# A minibinder for bacterial dihydrofolate reductase

The target is a bacterial dihydrofolate reductase.

Target sequence: MKISIIVAVAQNNVIGGKGKLLWHISDDLKHFKEVTMGHHILMGKTTYESIGRILPGRTSLILSHDKNLKVPDGYVFENEKEAIDFAEKNGENELMIIGGESIYKLFFSKADKIYLTKVLKEFDGDVTFPEINMEEWRQTKKEPHPDENPPFEFIELERK

Starting binder, 63 residues: MSEEEVYEEAAKLFYEAVKEGSKEGLRKVRELLEKHFEDPLSVMKLMFRQVGDSAVRERRKRQ

Modelled complex:
Amino acid sequence: MKISIIVAVAQNNVIGGKGKLLWHISDDLKHFKEVTMGHHILMGKTTYESIGRILPGRTSLILSHDKNLKVPDGYVFENEKEAIDFAEKNGENELMIIGGESIYKLFFSKADKIYLTKVLKEFDGDVTFPEINMEEWRQTKKEPHPDENPPFEFIELERK
Amino acid sequence: MSEEEVYEEAAKLFYEAVKEGSKEGLRKVRELLEKHFEDPLSVMKLMFRQVGDSAVRERRKRQ
């Protein structure tokens, strides 16, 4: 089973701002849905609680130590190994790691693939993604969107 | 309202709802997005990535 991360990252590794939107990319909304649809998706408790529901057409796996957390129609695990094993036993071919920040950092060393929306600007923000060392990753796809505001690229990276 | 204007308004409301822990605020954001987006919950997920983690950090600074 492949473990994949899906994320949008600015040129300076920022993924989120200080209480403000940094960018709006409509194609990234579509891209997220297309890449994740039909898969097991993994997120943290805080992400789930902030949405308040599972995402339709996807199997939601939530990491939390909170034994009182209730996730109707989804699954709660205390650690990443249990969540990975569950997805594998259910016949998942690509487990999608959807964040937030702490979940990205937890899975970065385990990920085989990154679906990277590279936002071609620097932004001031307090939420970051781990530095991607291109000696460890091979770019297997690049779809440039240079005429958008902000300009961006859809990149697929596979771990060497 | 344009899609961009709806998205910006929803993100502002979402940030405040997450910062305050307001389930009613989150419901209002969902209702707004449902009127304008085909996949409002994925939109909320992408909003969380930009403003939600920040809102949680802000709530925790004043413990």

Every structure and binding outcome here is a computed prediction, and none comes from an assay.

## Around the target's Leu21 and Glu101

The first variant changes leucine 41 to aspartate and glutamine 50 to asparagine, both in the binder's third helix. Leu41 rests against the target's Ile51, Arg53 and Pro56, while Gln50 hydrogen-bonds to the target backbone at Gly17, Leu22 and Trp23. Predicted binding is far worse than that of the working design, for now the starting sequence. The variant has no reliable placement on the target. A charge in a greasy patch and a shortened amide are both plausible causes.

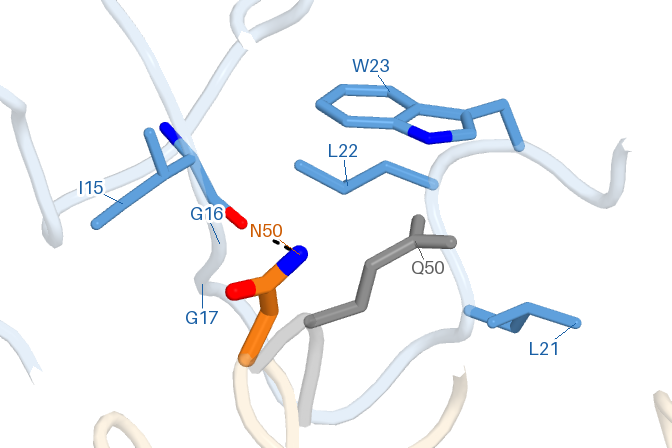
Glutamine 50 to asparagine near the target's Gly17, Leu22 and Trp23, with the old side chain gray, the new one orange and target residues blue. The close-ups each come from a single predicted structure, whose polar contacts are dashed; the text follows the consensus of the predictions, so the two can differ.

Alanine 11 to leucine enlarges a first-helix residue lying against the target's Leu21. The verdict: this variant is predicted to bind about the same. Leu11 keeps that contact, but the binder's Gln50 stops nestling against Leu21 and Trp23, so the added bulk may just trade one contact for another.

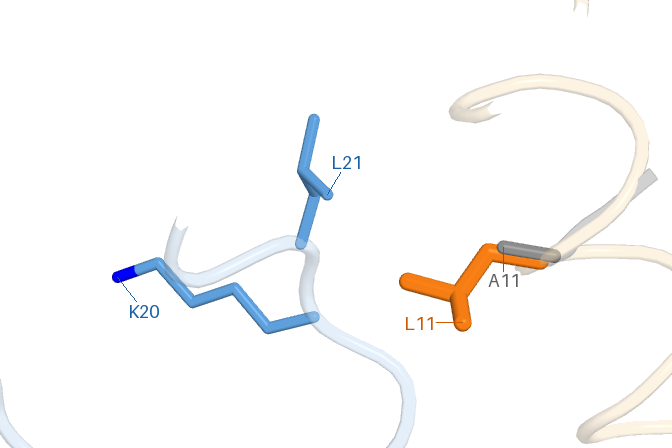
Alanine 11 to leucine beside the target's Lys20 and Leu21.

Tyrosine 15 to asparagine removes a first-helix ring that covers the target's Gly19. The variant is expected to bind far less strongly, and the model cannot settle on how it docks. Glycine leaves its backbone exposed, and a broad ring likely covers that surface in a way a small amide cannot.

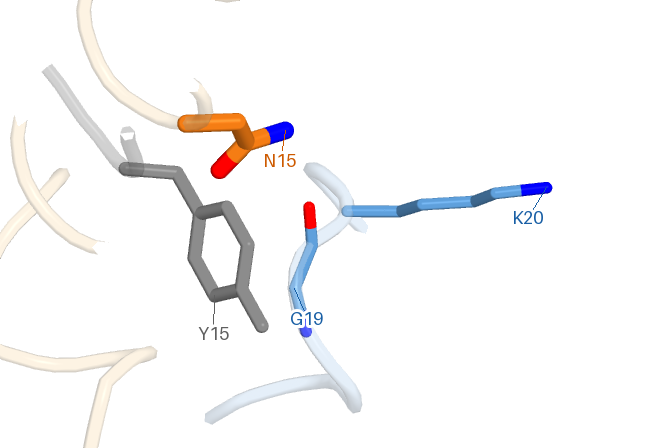
Tyrosine 15 to asparagine, overlaid on the earlier design's pose, near the target's Gly19 and Lys20.

Aspartate 53 to alanine trims a third-helix residue that hydrogen-bonds to the backbone of the target's Glu101 and touches Val127. Against the working design, the prediction is a tie. Ala53 loses the bond and only grazes Val127, suggesting the carboxylate is dispensable.

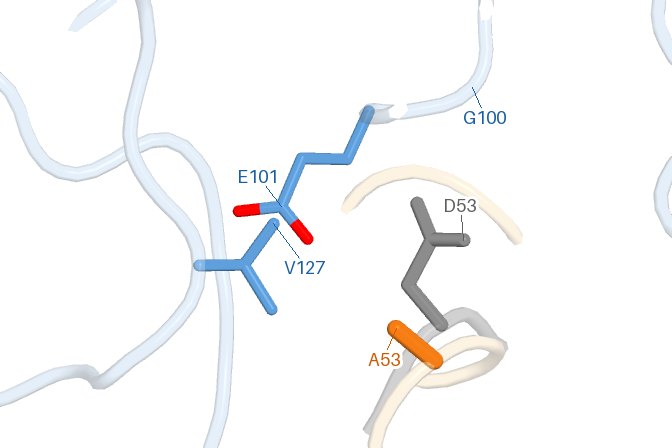
Aspartate 53 to alanine beside the target's Gly100, Glu101 and Val127.

## The Ile98 pocket and the surfaces around it

Lysine 45 to tyrosine alters a third-helix side chain that lies among the target's Phe32, Ile51 and Ile98 and hydrogen-bonds to the Ile98 backbone. The mutation is predicted to strengthen binding greatly, and it becomes part of the working design. Tyr45 keeps all those contacts and adds the target's Thr47. Its ring likely fills this nonpolar pocket better, and its hydroxyl can supply the bond without burying a charge. The gain comes even though the binder's Asp39 and Ser42 let go of the target's Arg58.

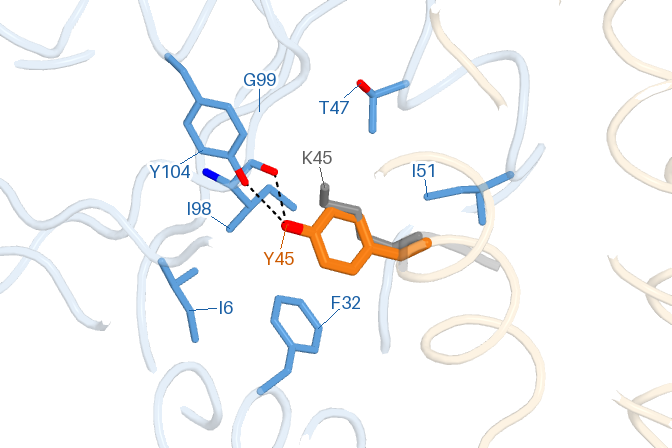
Lysine 45 to tyrosine among the target's Phe32, Thr47, Ile51 and Ile98.

Alanine 11 to valine returns to the binder position facing the target's Leu21. Carrying it, the binder is expected to bind like the working design. Val11 touches the same residue and nothing new, so extra bulk again seems to buy little.

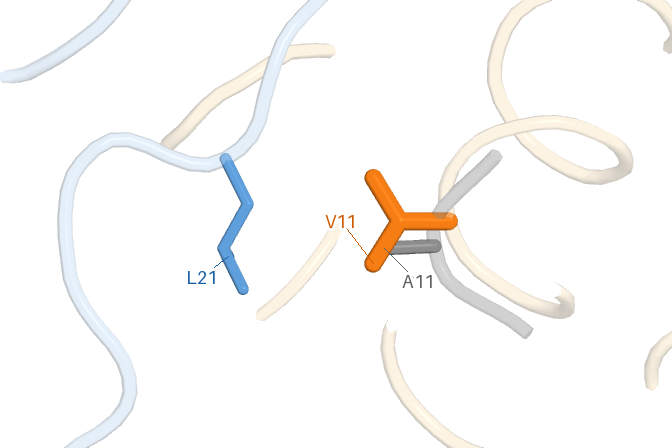
Alanine 11 to valine next to the target's Leu21.

Glutamate 8 to lysine reverses a first-helix charge that only brushes the target's Leu21. Modelled binding is on par with the working design. Lys8 is just as peripheral, and neither residue has a charged partner on the target.

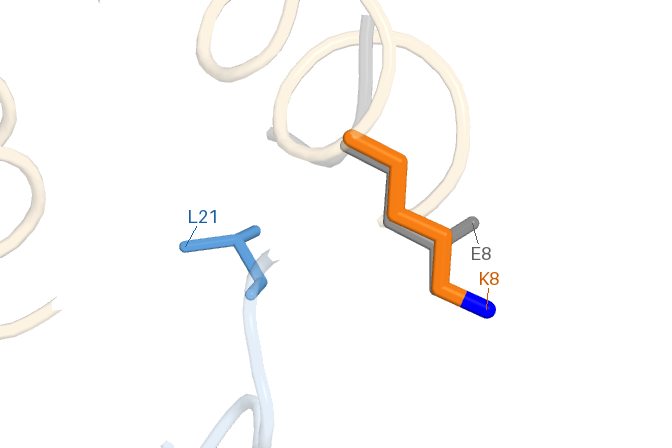
Glutamate 8 to lysine near the target's Leu21.

The next variant pairs alanine 11 to leucine with arginine 49 to tyrosine. Ala11 faces the target's Leu21, while Arg49, in the third helix, touches the target's Val7 and forms a salt bridge with Asp28. This one is predicted to bind far worse. Leu11 stays on Leu21, but Tyr49 lies along the target's Ile98, Gly99 and Gly100 and bonds to the Ile98 backbone. The binder's Tyr45 loses its own bond there, along with its contact with Phe32. Since Leu11 alone was neutral earlier, the likelier explanation is that a second ring crowds the first.

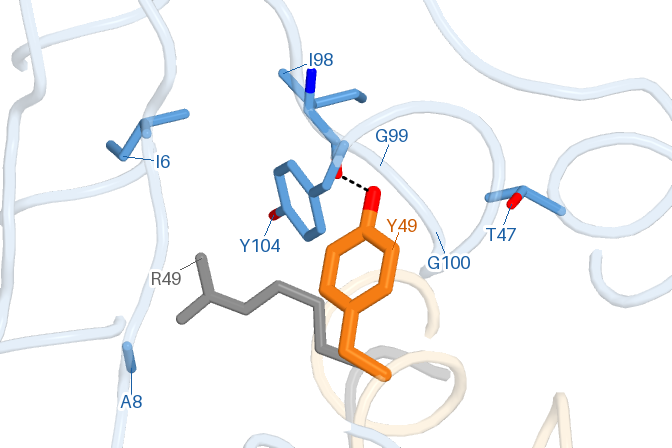
Arginine 49 to tyrosine near the target's Ile98, Gly99, Gly100 and Tyr104.

Serine 42 to aspartate adds a charge early in the third helix, where the serine now touches the target's Leu29. The variant is predicted to bind more strongly, and the working design takes it up. Asp42 forms a salt bridge with the target's Arg58, and the binder's Tyr45 gains contact with Leu55. An acid plausibly suits this positively charged edge of the site.

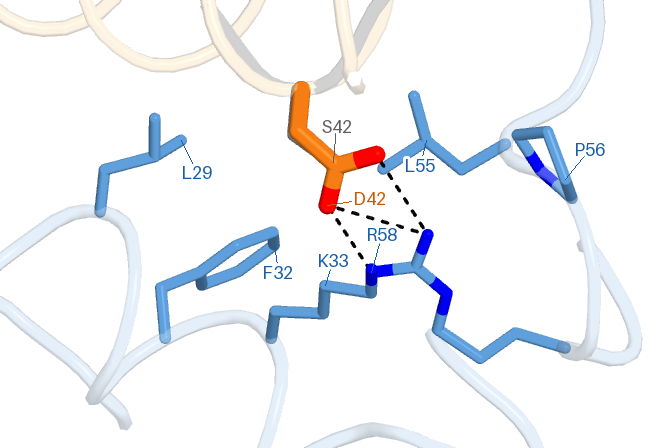
Serine 42 to aspartate near the target's Leu29, Lys33 and Arg58.

## The binder's second helix and the loop contacts

Histidine 36 to tyrosine changes a second-helix residue with no lasting target contact. Set against the working design, it comes out even in the prediction. Tyr36 finds no partner either, apparently being too far away to matter.

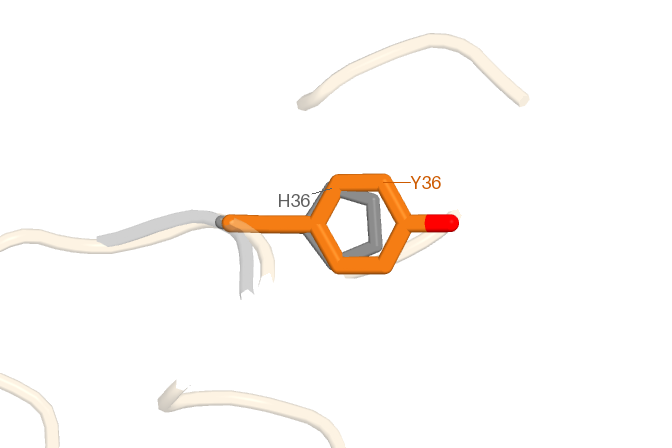
Histidine 36 to tyrosine, with no target residue close enough to show.

Leucine 41 to arginine comes together with glutamine 50 to asparagine. Leu41 sits on the target's Ile51, Arg53 and Pro56, and Gln50 grips the loop from Gly17 to Trp23. The pair is predicted to weaken binding. Arg41 keeps its neighbors and bonds to the target's Ile54 backbone, but brings a positive charge close to Arg53. Asn50 retains the backbone bonds while losing snug contact with Trp23. Either repulsion or a looser fit could be responsible.

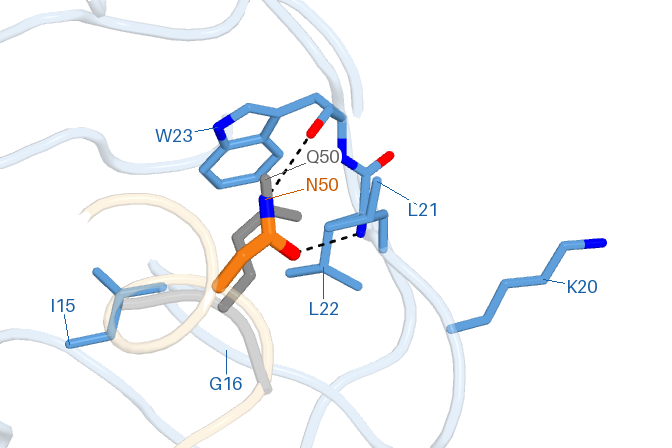
Glutamine 50 to asparagine beside the target's Leu21, Leu22 and Trp23.

Another pair changes arginine 30 to lysine and glutamine 50 to threonine. Arg30, in the second helix, hydrogen-bonds to the backbone of the target's Ile51, and Gln50 to that of Gly17, Leu22 and Trp23. With both mutations, the binder is expected to bind far worse than the working design. Lys30 loses its bond yet remains near the target's like-charged Arg53. Thr50 keeps the main-chain bond to Gly17 but loses those to Leu22 and Trp23, probably for lack of reach. The two effects cannot be separated.

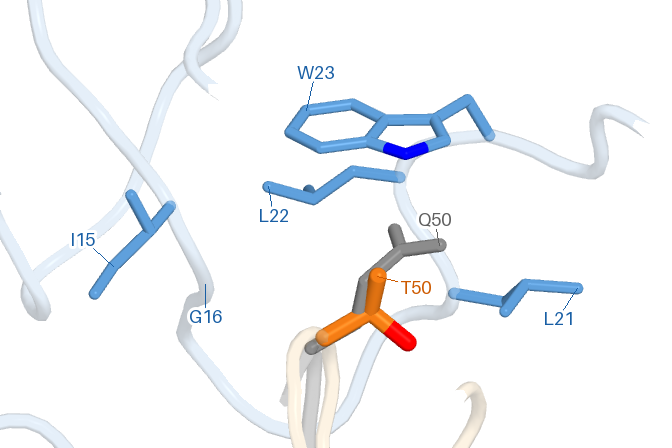
Glutamine 50 to threonine beside the target's Leu21, Leu22 and Trp23.

Tyrosine 7 to arginine replaces a first-helix ring resting on the target's Leu21 and His24. Computed binding is level with the working design. Arg7 only skims that area, while the binder's Tyr15 and Ser54 pick up contact with the target's Lys18, which may compensate.

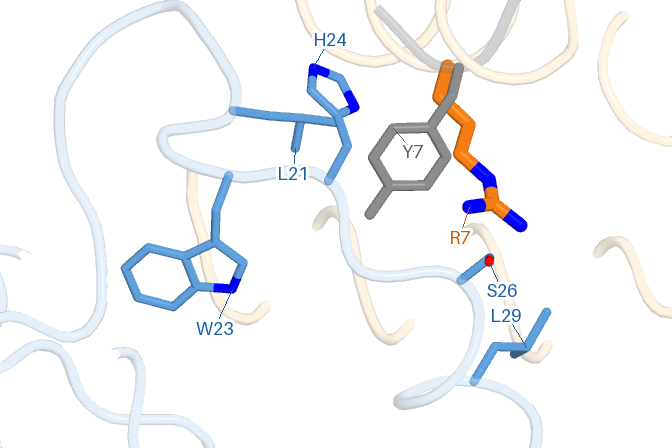
Tyrosine 7 to arginine near the target's Leu21, His24, Ser26 and Leu29.

Aspartate 53 to proline revisits the binder residue that bonds to the target's Glu101 backbone and touches Val127. Here the prediction is for worse binding. Pro53 still touches Val127 but loses the bond, and the binder's Arg57 releases the target's Asp126 backbone. Alanine gave up the Glu101 bond without penalty, so proline's tendency to distort a helix is the likelier cause.

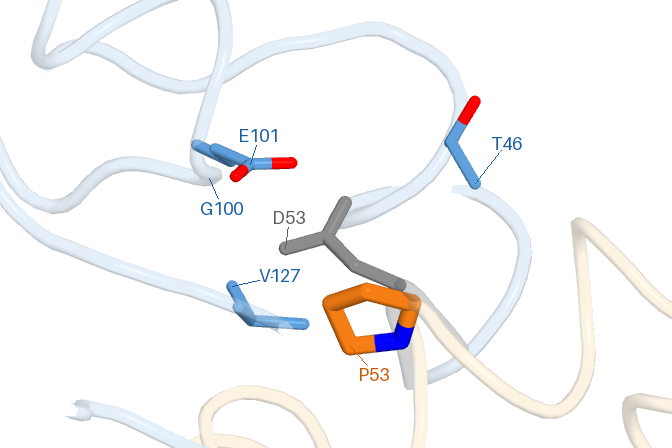
Aspartate 53 to proline near the target's Gly100, Glu101 and Val127.

## Near the target's Ser50 and along the third helix

This variant combines phenylalanine 14 to methionine with methionine 47 to valine. Phe14, in the first helix, leans on the target's Ser50, while Met47, in the third, makes no consistent target contact. The variant is expected to bind more strongly, and both mutations carry forward. Met14 hardly reaches Ser50, and Val47 stays out of the interface. Elsewhere, the binder's Glu3 gains the target's His24 and its Tyr15 gains Lys18, while its Arg49 loses the bridge to Asp28. The helices may settle differently, but the contacts do not clearly explain the gain or credit either mutation.

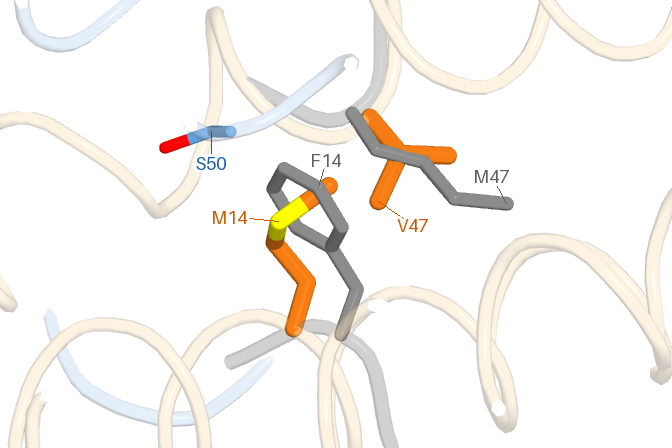
Phenylalanine 14 to methionine and methionine 47 to valine, shown with the target's Ser50.

Arginine 49 to leucine removes a binder side chain that now hydrogen-bonds to the target's Thr47 and Ile98 backbone and touches Gly99 and Tyr104. Compared with the working design, the modelled result is a draw. Leu49 makes only light contacts, so arginine's bonds may barely repay the cost of burying its charge. Leucine also leaves the binder's Tyr45 bonded to Ile98, unlike the variant carrying Tyr49.

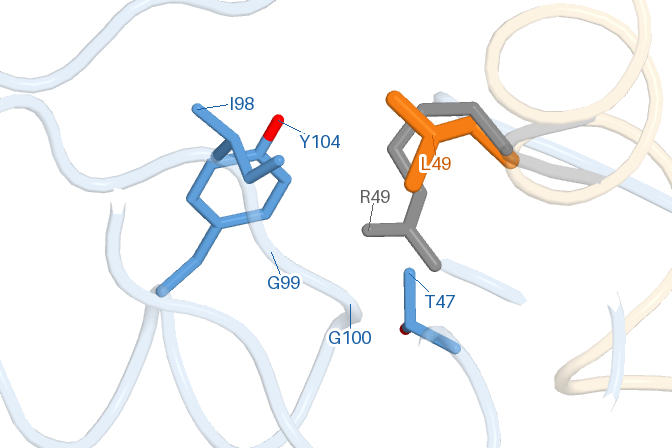
Arginine 49 to leucine among the target's Thr47, Ile98, Gly100 and Tyr104.

Leucine 26 to tyrosine is paired with aspartate 42 to arginine. Leu26, in the second helix, touches the target's Ser50, and Asp42 lies against Lys33 while bridging to Arg58. Together they are predicted to weaken binding. Tyr26 adds contact with the target's Glu49. Arg42 bonds to the target's Leu29 backbone, but gives up the salt bridge and sits near the positive Lys33. The charge reversal is a plausible cause, though Tyr26 may contribute.

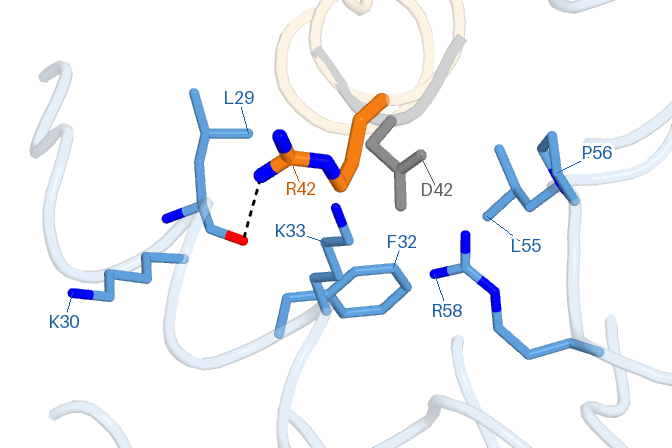
Aspartate 42 to arginine near the target's Leu29, Phe32, Lys33 and Arg58.

Arginine 57 to glutamate flips a third-helix charge that forms salt bridges with the target's Glu101 and Asp126, close to Lys105. Carrying it, the binder is expected to bind like the working design. Glu57 holds no persistent target contact, suggesting that those bridges, partly offset by repulsion from Lys105, add little overall.

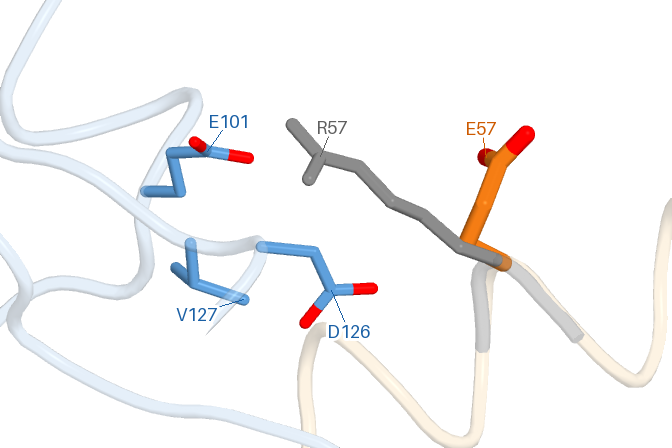
Arginine 57 to glutamate near the target's Glu101, Asp126 and Val127.

## What the target wants from a binder

The best design carries Met14, Asp42, Tyr45 and Val47. It is predicted to bind far better than the starting sequence, with a confidently modelled interface.

Final sequence: MSEEEVYEEAAKLMYEAVKEGSKEGLRKVRELLEKHFEDPLDVMYLVFRQVGDSAVRERRKRQ

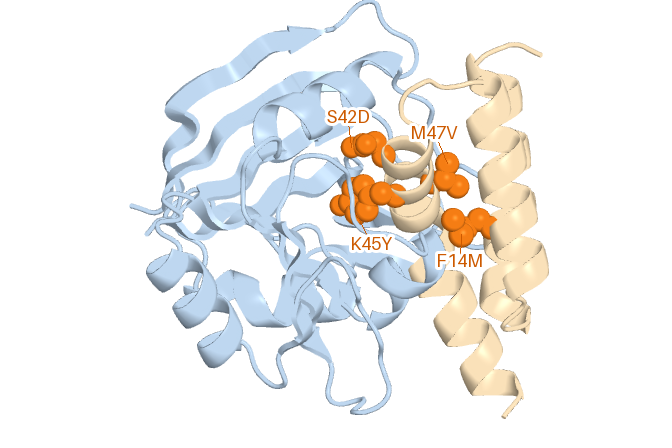
The final complex, with the target pale blue, the binder pale orange and side chains that differ from the start as orange spheres.

The predictions favor a binder anchored by its third helix. They most clearly reward tyrosine at binder position 45, filling the pocket between the target's Phe32, Ile51 and Ile98, followed by aspartate at 42, facing the target's Arg58. In the first helix, they favor keeping the Tyr15 ring over the target's Gly19, and they support Met14 and the third helix's Val47 as a pair.

The binder's Gln50, Leu41 and Arg30 also look worth keeping, although each was changed only alongside another residue. They offer, respectively, a long amide for the target's Leu22 and Trp23 backbone, a nonpolar side chain for Ile51 and Pro56, and a hydrogen-bond donor for the Ile51 backbone.

Binder positions 7, 8, 11, 36 and 57 tolerate the single substitutions tried, as do 49 with leucine and 53 with alanine. The predictions argue against asparagine at 15 and proline at 53 and, more tentatively, against a second ring at 49, a charge at 41 or a positive residue at 42.